The target was the FAR1 domain-containing protein from Triticum urartu.

Target sequence: MFKPYVGMKFGSLAEAYDFYNTYSWVLGFSIRNGDNFVNVKDIQTMQEYKCQCSGINKNAIRSTTRCGCKAELRVHLNDCGEWYVKSFKEEHN

Starting nanobody, numbered sequentially along the chain: QVQLVETGGGLVQAGGSLRLSCAASGRISSSNRIAWFRQAPGTEREFVALILPAGFTFYADSVKGRFVISRDNDKNMAYLQMNSLKSEDTAIYYCGAYKIGGGGNPLPTEPYEYWGQGTQVTVSS

Here is the predicted structure of the unmutated complex.
């Protein structure tokens, strides 16, 4: 099974998303968009994908079994027009 | 508008090999995810293998190490090399295609835009 690694490259953001969405599906978690960055020329240069259940459940009466999921992929656009994995966090324990 | 045709099925003895082909008629781009599924009588259609536009491949555990998916983008073809075949591999095999970047977030097992008619693979013991 393919696994994200720092420096892994994609020809487009859509390809990066398709890879991580498929990877997450194989491992049994869903993803959502996290942060992104758009530069002063209106070109997106970063996108973060996170496990759907990551973060704090603000409506919980108490700490829940909802989610220590810390899975995350961050991709950046380089000067050559390629998207690459800048960092990733593997699925939670 | 795009039709997929599976070929290469047939009868083979256990331990044998077959190579399935998936040919597209019409426009299919390198941006398509291509997958193979199979269905035996009385069962749900089961994911077998997929290949992403970027060339990454994923396999069901039941076929990992025995099957190899590949594609030839210039010819709009995908292939499934099936080795070390077992009787439980007997099924109708279907290829499907989904174009990425179309605005949806489908799971790899959810609706593919296009499906073939299937090709029968029968593995005798």
């Amino acid at each position: 099974m393919f696994k994200p690694y720092v420096g892994m490259k994609f020809g487009s953001l859509a390809e990066a998303y398709d890879f991580y969405n498929t990877y997450s599906w194989v491992l049994g978690f869903s993803i959502r968009n996290g942060d992104n960055f758009v530069n002063v020329k209106d070109i997106q240069t970063m996108q973060e994908y996170k496990c759907q259940c990551s973060g704090i459940n603000k409506n919980a009466i108490r700490s829940t079994t909802r989610c220590g999921c810390k899975a995350e992929l961050r991709v950046h656009l380089n000067d050559c027009g390629e998207w690459y994995v800048k960092s990733f966090k593997e699925e939670h324990n | 508008q795009v039709q997929l045709v599976e070929t290469g099925g047939g009868l083979v003895q256990a331990g044998g090999s077959l190579r399935l082909s998936c040919a597209a008629s019409g426009r299919i781009s390198s941006s398509n995810r291509i997958a193979w599924f199979r269905q035996a009588p009385g069962t749900e259609r089961e994911f077998v293998a997929l290949i992403l536009p970027a060339g990454f491949t994923f396999y069901a555990d039941s076929v990992k190490g025995r099957f190899v998916i590949s594609r030839d983008n210039d010819k709009n073809m995908a292939y499934l090399q099936m080795n070390s075949l077992k009787s439980e591999d007997t099924a109708i095999y279907y290829c499907g295609a989904y174009k990425i970047g179309g605005g949806g977030n489908p799971l790899p097992t959810e609706p593919y835009e296009y499906w073939g008619q299937g090709t029968q693979v029968t593995v005798s013991s």

All structures and binding effects described here were computed, and none was measured.

The first round made the swap Ile100Tyr in the binder's CDR3, where isoleucine had rested against Ala14, Glu15 and Asp18 of a target helix. Predicted affinity was higher, and this variant became the current lead. The tyrosine still lay on Ala14 and Asp18 and added a hydrogen bond to the backbone of Glu15, while the backbone of binder Gly104 gained one to target Asn21. Either the polar tip of the ring or the resettled loop may have helped.

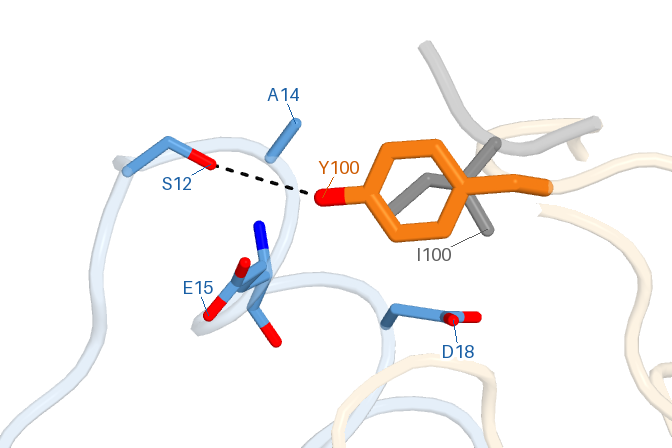
Ile100Tyr is shown with the old side chain in gray, the new one in orange, and target Ser12, Ala14, Glu15 and Asp18 in blue. The close-ups each come from a single predicted structure, whose polar contacts are dashed; the discussion ignores those that don't recur across predictions.

Next came Leu52Tyr in CDR2 with Asn105Arg in CDR3. The leucine had touched the target's Asp18, Phe19 and Thr22, and the asparagine its Trp25. The pair had lower predicted affinity, even though Tyr52 formed hydrogen bonds with target Asp18 and Thr22, and Arg105 with target Tyr17. Such bonds replace bonds to water, so they may have offered little net gain.

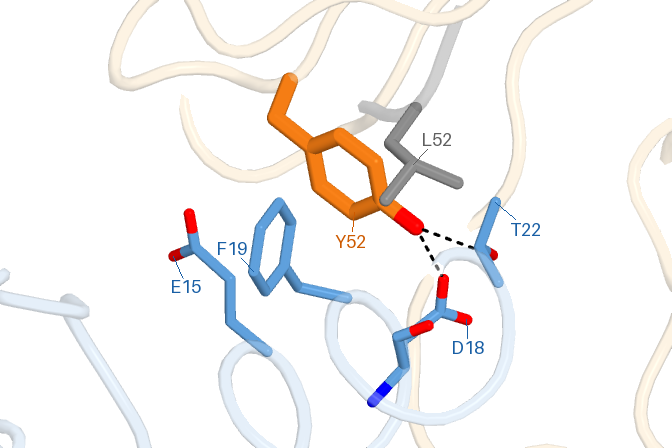
Leu52Tyr is shown beside target Glu15, Asp18, Phe19 and Thr22.

Round three combined Arg33Gly in CDR1 with Phe56Leu and Tyr59Met in CDR2. Arg33 had formed a salt bridge with target Asp18, Phe56 had filled a hydrophobic patch made of target Phe2, Met8, Phe10 and Phe19, and Tyr59 had only grazed the target. Predicted affinity was far lower, and no reliable binding pose emerged. Glycine cannot form a salt bridge, which offered a plausible cause, though the three swaps could not be separated.

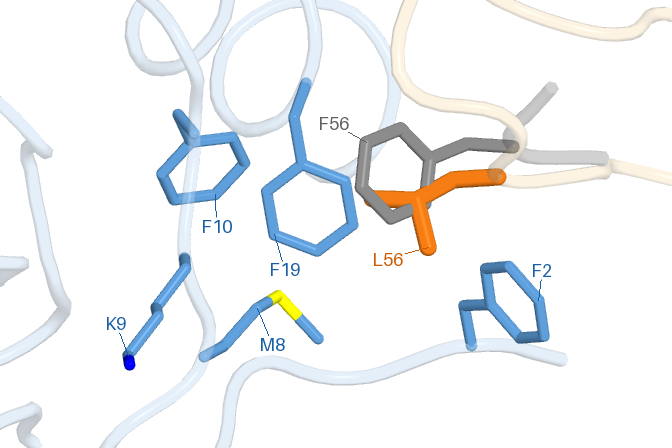
Phe56Leu is shown with target Phe2, Met8, Lys9, Phe10 and Phe19.

Asn105Arg was then tried alone, replacing the asparagine that lay against target Trp25. Predicted affinity was about the same, and the current lead stayed. Arginine leaned on the same indole ring, while nearby CDR3 contacts were traded for others. This pointed to Leu52Tyr as the likelier liability in round two.

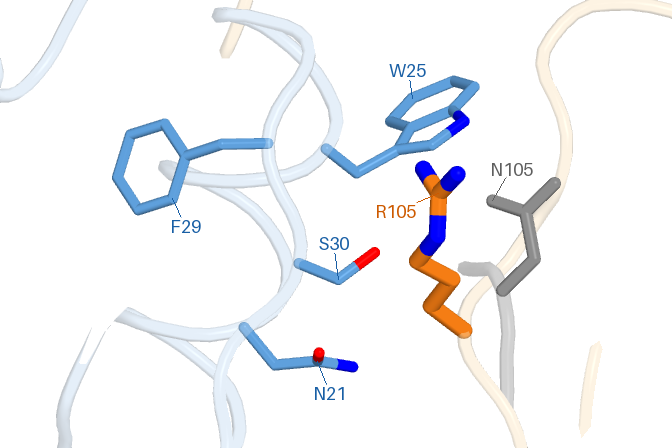
Asn105Arg is shown near target Asn21, Trp25, Phe29 and Ser30.

The fifth round brought together Leu52Pro, Tyr100Gln and Gly104Thr. Leu52 had sat on the target's Asp18, Phe19 and Thr22, Tyr100 had contacted its Ala14, Glu15 and Asp18, and the backbone of Gly104 had bonded to its Asn21. The result was a far lower predicted affinity, with no dependable placement of the binder. Proline and branched threonine both restrict the backbone and might have distorted their loops, but no single swap could be blamed.

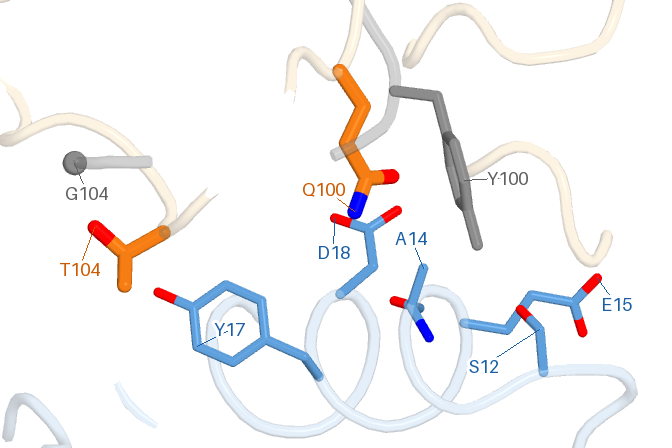
Tyr100Gln and Gly104Thr are laid onto the earlier design's pose, near target Ser12, Ala14, Glu15, Tyr17 and Asp18.

Phe56Ile, Phe58Tyr and Tyr98Arg followed. Phe56 had occupied the hydrophobic patch, and its CDR2 neighbor Phe58 had spanned the target's Met1, Phe19, Thr22, Tyr23 and Val26. Tyr98, in CDR3, had made no lasting contact. For this trio, too, predicted affinity was far lower. The pose was too uncertain to interpret, although a hydroxyl at position 58 might have been awkward in such a nonpolar setting.

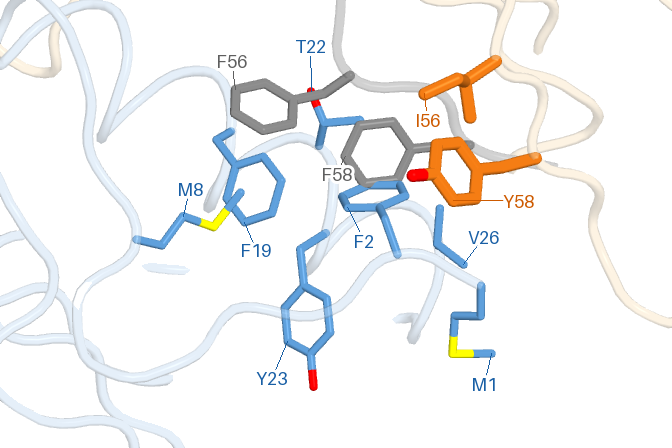
Phe58Tyr and Phe56Ile are shown with target Met1, Phe2, Met8, Phe19, Thr22, Tyr23 and Val26.

Round seven tested Pro53Ile and Thr57Ala in CDR2, along with Gly104Pro. Pro53 had brushed target Asp18, Thr57 had shared a backbone hydrogen bond with target Phe2, and Gly104 had bonded to target Asn21. Predicted affinity came out lower. Ala57 only skimmed the target's Met1 and Phe2, and neither Ile53 nor Pro104 kept a steady contact. The loss of both backbone bonds, or a change in loop shape, may have been responsible.

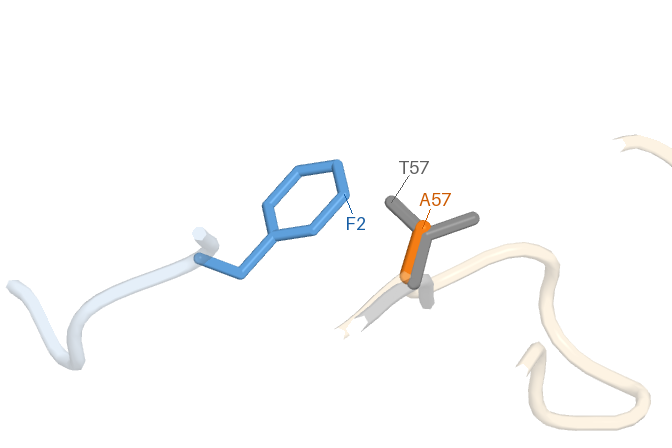
Thr57Ala is shown next to target Phe2.

The eighth round paired Leu50Phe in CDR2 with Pro106Thr in CDR3. The leucine had just reached target Thr22, whereas the proline had nestled against Thr22 and Trp25. With both swaps, predicted affinity was far lower and no convincing complex was found. A phenyl ring may have crowded the interface, or threonine may have lacked the rigidity and nonpolar face that suit proline to tryptophan.

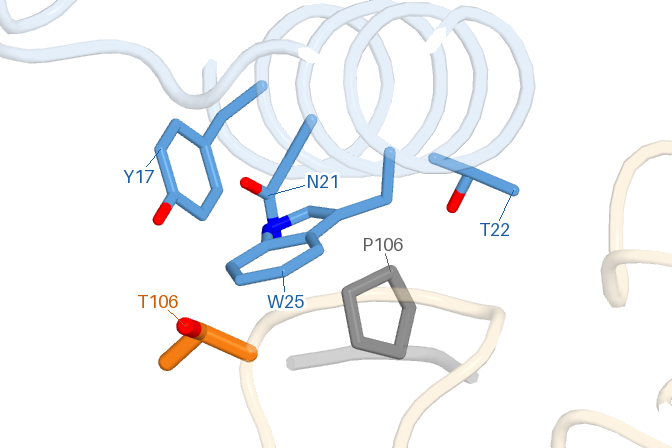
Pro106Thr is laid onto the earlier design's pose, beside target Tyr17, Asn21, Thr22 and Trp25.

Leu52Tyr returned, now with Tyr59Trp. Leu52 had lain on the target's Asp18, Phe19 and Thr22, while Tyr59 had made only glancing contact with its Met1 and Val26. This combination gave lower predicted affinity. Tyr52 again bonded to Asp18 and Thr22, and Trp59 settled on Met1, but the binder shifted and its Gly104, Asn105 and Pro106 lost contacts. A second loss with Tyr52 suggested that a bulky polar ring fitted this spot less well than leucine.

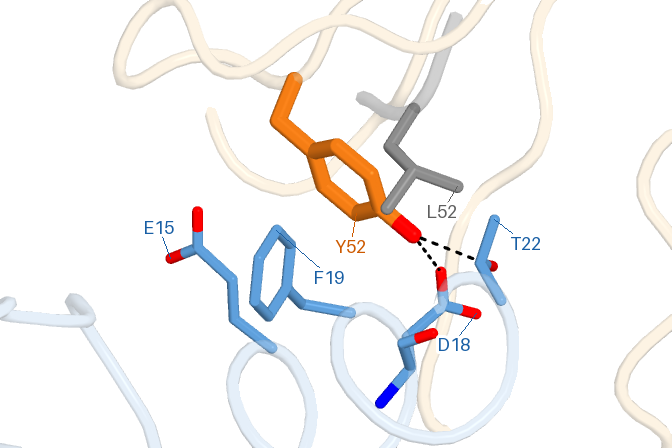
Leu52Tyr is shown against target Glu15, Asp18, Phe19 and Thr22.

Round ten made three CDR3 swaps: Tyr100Leu, Leu107Phe and Pro111Asn. Tyr100 had contacted the target's Ala14, Glu15 and Asp18, Leu107 had covered its Trp25 and Val26, and Pro111 had had no steady partner. Predicted affinity was higher, making this the current lead. Phe107 rested on Val26 and binder Ala54 reached target Glu15, but neither Leu100 nor Asn111 held a stable contact, and the bond from Gly104 to target Asn21 disappeared. The contacts did not explain the gain, and no one swap could be credited.

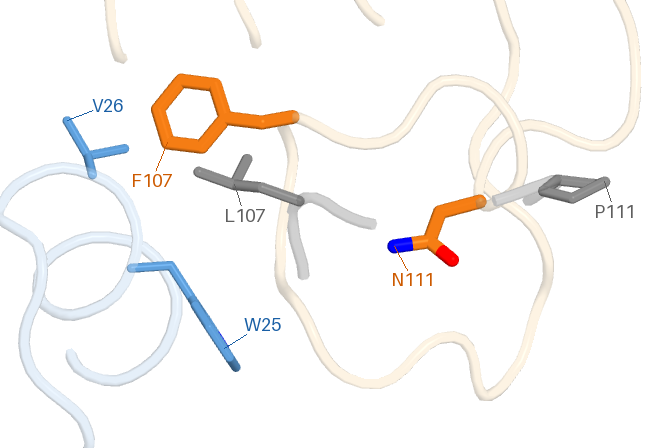
Leu107Phe and Pro111Asn are shown with target Trp25 and Val26.

Phe56Ile and Tyr98Arg were then made in this background. Phe56 had been touching the target's Met8, Phe10 and Phe19, and Tyr98 had still lacked a regular contact. The pair yielded higher predicted affinity and was carried forward as the current lead. The binder shifted, with Ile56 reaching target Phe2 as well as the other three residues, and the backbone of binder Ala54 bonding to target Glu15. Arg98 found no steady partner.

A compact, branched side chain may have let CDR2 sit more snugly, though an indirect effect of Arg98 remained possible. The contrast with round six cast suspicion on Phe58Tyr, but CDR3 also differed between those designs.

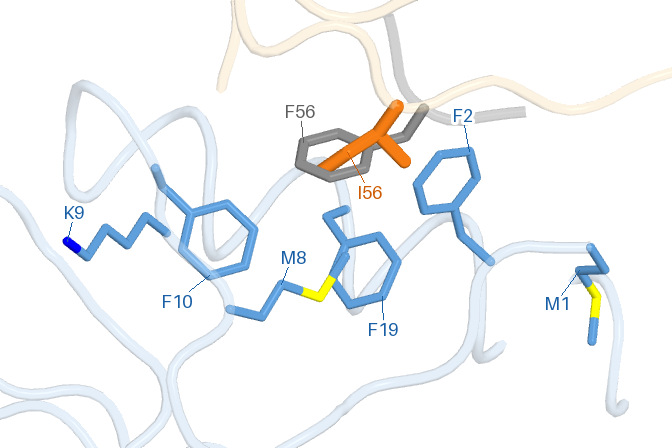
Phe56Ile is shown among target Met1, Phe2, Met8, Lys9, Phe10 and Phe19.

The twelfth round introduced Phe58Asn, together with Lys99His and Asn105Gln in CDR3. Phe58 had stretched across the target's Met1, Phe19, Thr22, Tyr23 and Val26, Lys99 had grazed its Asp18, and Asn105 had leaned on its Trp25. Predicted affinity was far lower. Gln105 stayed on Trp25, but Asn58 only brushed Met1 and Val26, His99 had no steady contact, and binder Gly101 lost a backbone bond to Asp18. The likeliest cause was that small, polar asparagine left a broad hydrophobic surface uncovered.

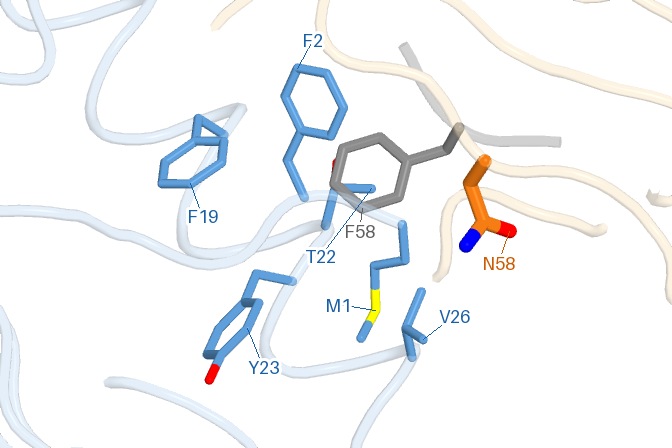
Phe58Asn is shown with target Met1, Phe2, Phe19, Thr22, Tyr23 and Val26.

Gly104Leu was tested on its own. In the current lead, the glycine's backbone had hydrogen-bonded to both Asn21 and Trp25 of the target. This one swap left predicted affinity far lower. Leu104 kept the Asn21 bond, and the Trp25 bond passed to binder Gly103. Farther away, binder Leu52 and Ala54 let go of target Glu15, and Ile56 lost target Phe10. Adding a side chain here apparently reshaped CDR3 enough to disturb CDR2 as well.

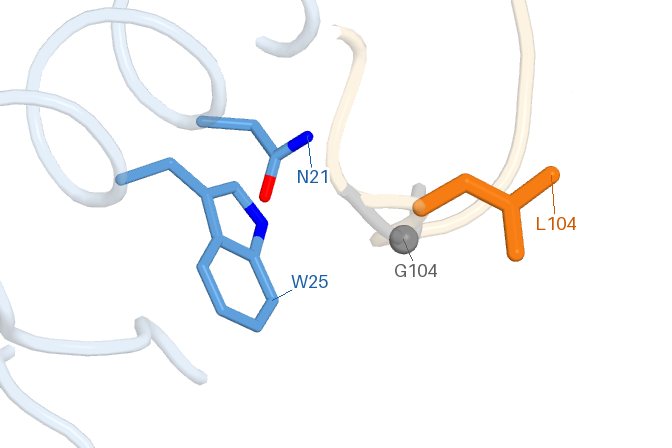
Gly104Leu is shown beside target Asn21 and Trp25.

Round fourteen joined Phe58Tyr to Gly103Pro. Phe58 had covered its broad patch from target Met1 to Val26, while Gly103 had lightly touched target Tyr17 and Asn21. Lower predicted affinity followed. Pro103 made the same faint contacts as glycine. Tyr58 gained a hydrogen bond to the backbone of target Phe2 but lost Phe19 and Tyr23, suggesting that satisfying the hydroxyl drew the ring off its hydrophobic seat.

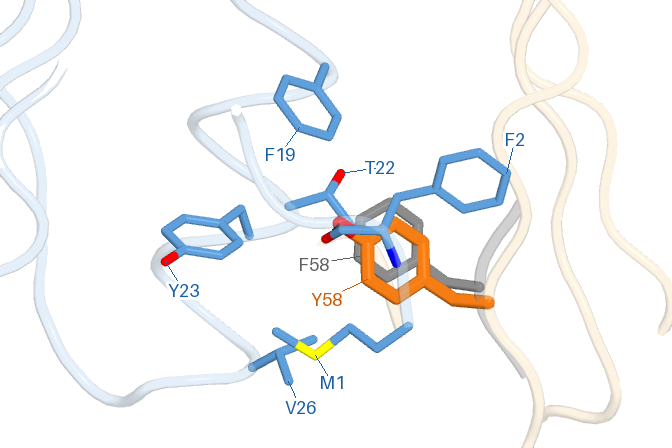
Phe58Tyr is shown near target Met1, Phe2, Phe19, Thr22, Tyr23 and Val26.

Leu52Arg, Gly101Ile and Gly104Tyr came next. Leu52 had now been resting on target Glu15 and Phe19, and the glycines had made backbone bonds, Gly101 to target Asp18 and Gly104 to Asn21 and Trp25. Predicted affinity was far lower, and the binder could not be placed reliably. Bulk at the two glycines probably kept CDR3 from lying close to the helix, although the arginine could also have contributed.

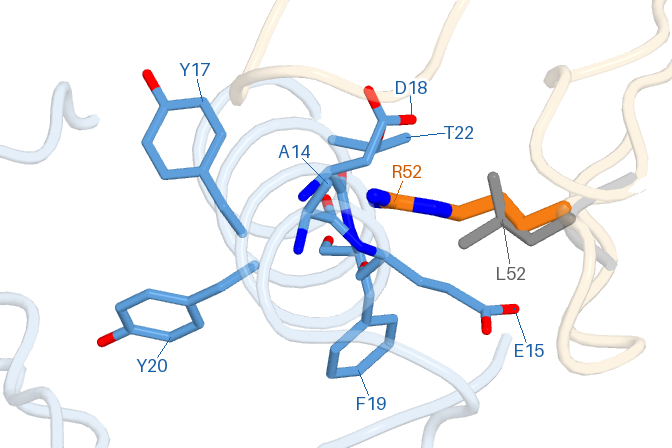
Leu52Arg is laid onto the earlier design's pose, among target Ala14, Glu15, Tyr17, Asp18, Phe19, Tyr20 and Thr22.

The sixteenth round combined Pro53Ser with Phe58Tyr. The proline had pressed against target Glu15, and the phenylalanine against Met1, Phe19, Thr22, Tyr23 and Val26. This variant's predicted affinity was far lower. Ser53 still met Glu15, but Tyr58 retained only Thr22 and Val26, and binder Leu52, Ala54 and Ile56 all lost contacts. Tyrosine had again left Phe19 and Tyr23, and removing the proline may have loosened CDR2 further.

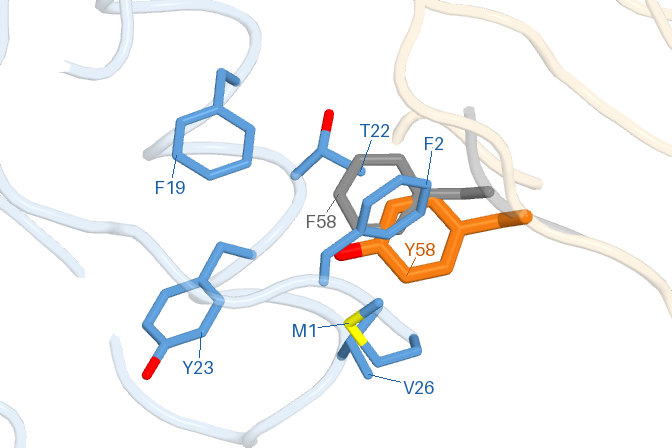
Phe58Tyr is shown alongside target Met1, Phe2, Phe19, Thr22, Tyr23 and Val26.

Round seventeen made Gly101Leu and Phe107Leu. The backbone of Gly101 had bonded to target Asp18, and Phe107 had lain across target Thr22, Trp25 and Val26. Predicted affinity was far lower, with no trustworthy pose. Earlier leads had accommodated leucine at 107, so crowding at 101 seemed the likelier cause, though losing the aromatic ring may also have mattered.

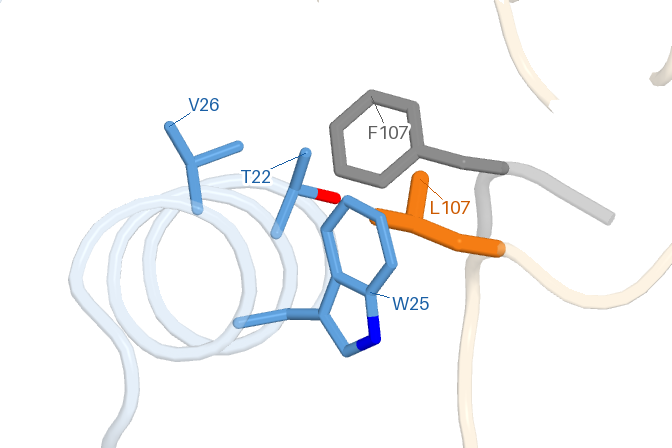
Phe107Leu is shown with target Thr22, Trp25 and Val26.

The best design overall came from round eleven. It differed from the start by Phe56Ile, Tyr98Arg, Ile100Leu, Leu107Phe and Pro111Asn, and it had a confidently modelled interface and far higher predicted affinity.

Final sequence: QVQLVETGGGLVQAGGSLRLSCAASGRISSSNRIAWFRQAPGTEREFVALILPAGITFYADSVKGRFVISRDNDKNMAYLQMNSLKSEDTAIYYCGARKLGGGGNPFPTENYEYWGQGTQVTVSS

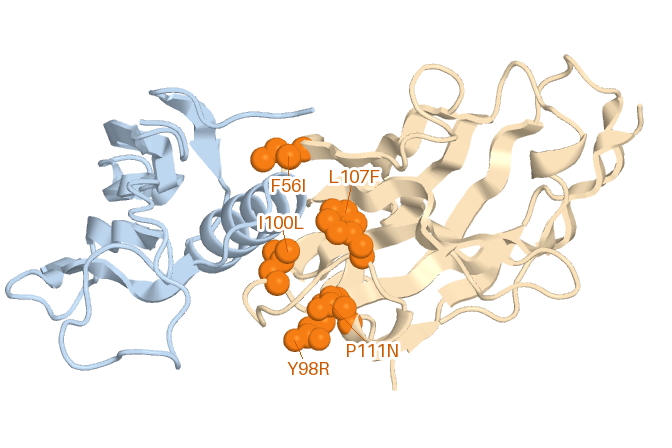
The whole final complex is shown with the target in pale blue, the binder in pale orange, and side chains that differ from the start as orange spheres.

Against this target, the predictions favored hydrophobic cover from CDR2. The best design placed isoleucine at binder position 56 on the target's Phe2, Met8, Phe10 and Phe19, phenylalanine at 58 across Phe19, Tyr23 and their neighbors, and Leu52 and Pro53 against Glu15. Along the target helix, binder Arg33 supplied a positive charge for Asp18, Leu100 lay on Ala14, Glu15 and Asp18, and Pro106 and Phe107 offered nonpolar rings to Thr22 and Trp25. Glycines at binder positions 101 and 104 appeared to let the backbone approach closely enough to bond with target Asp18, Asn21 and Trp25.

The predictions disfavored a side chain at 104, the clearest case because leucine was tried there alone. They also went against every variant with bulk at 101, tyrosine or asparagine at 58, or a replacement for Leu52, although those swaps always came with others. Extra side-chain hydrogen bonds did not reliably raise predicted affinity, especially where they came at the expense of hydrophobic packing.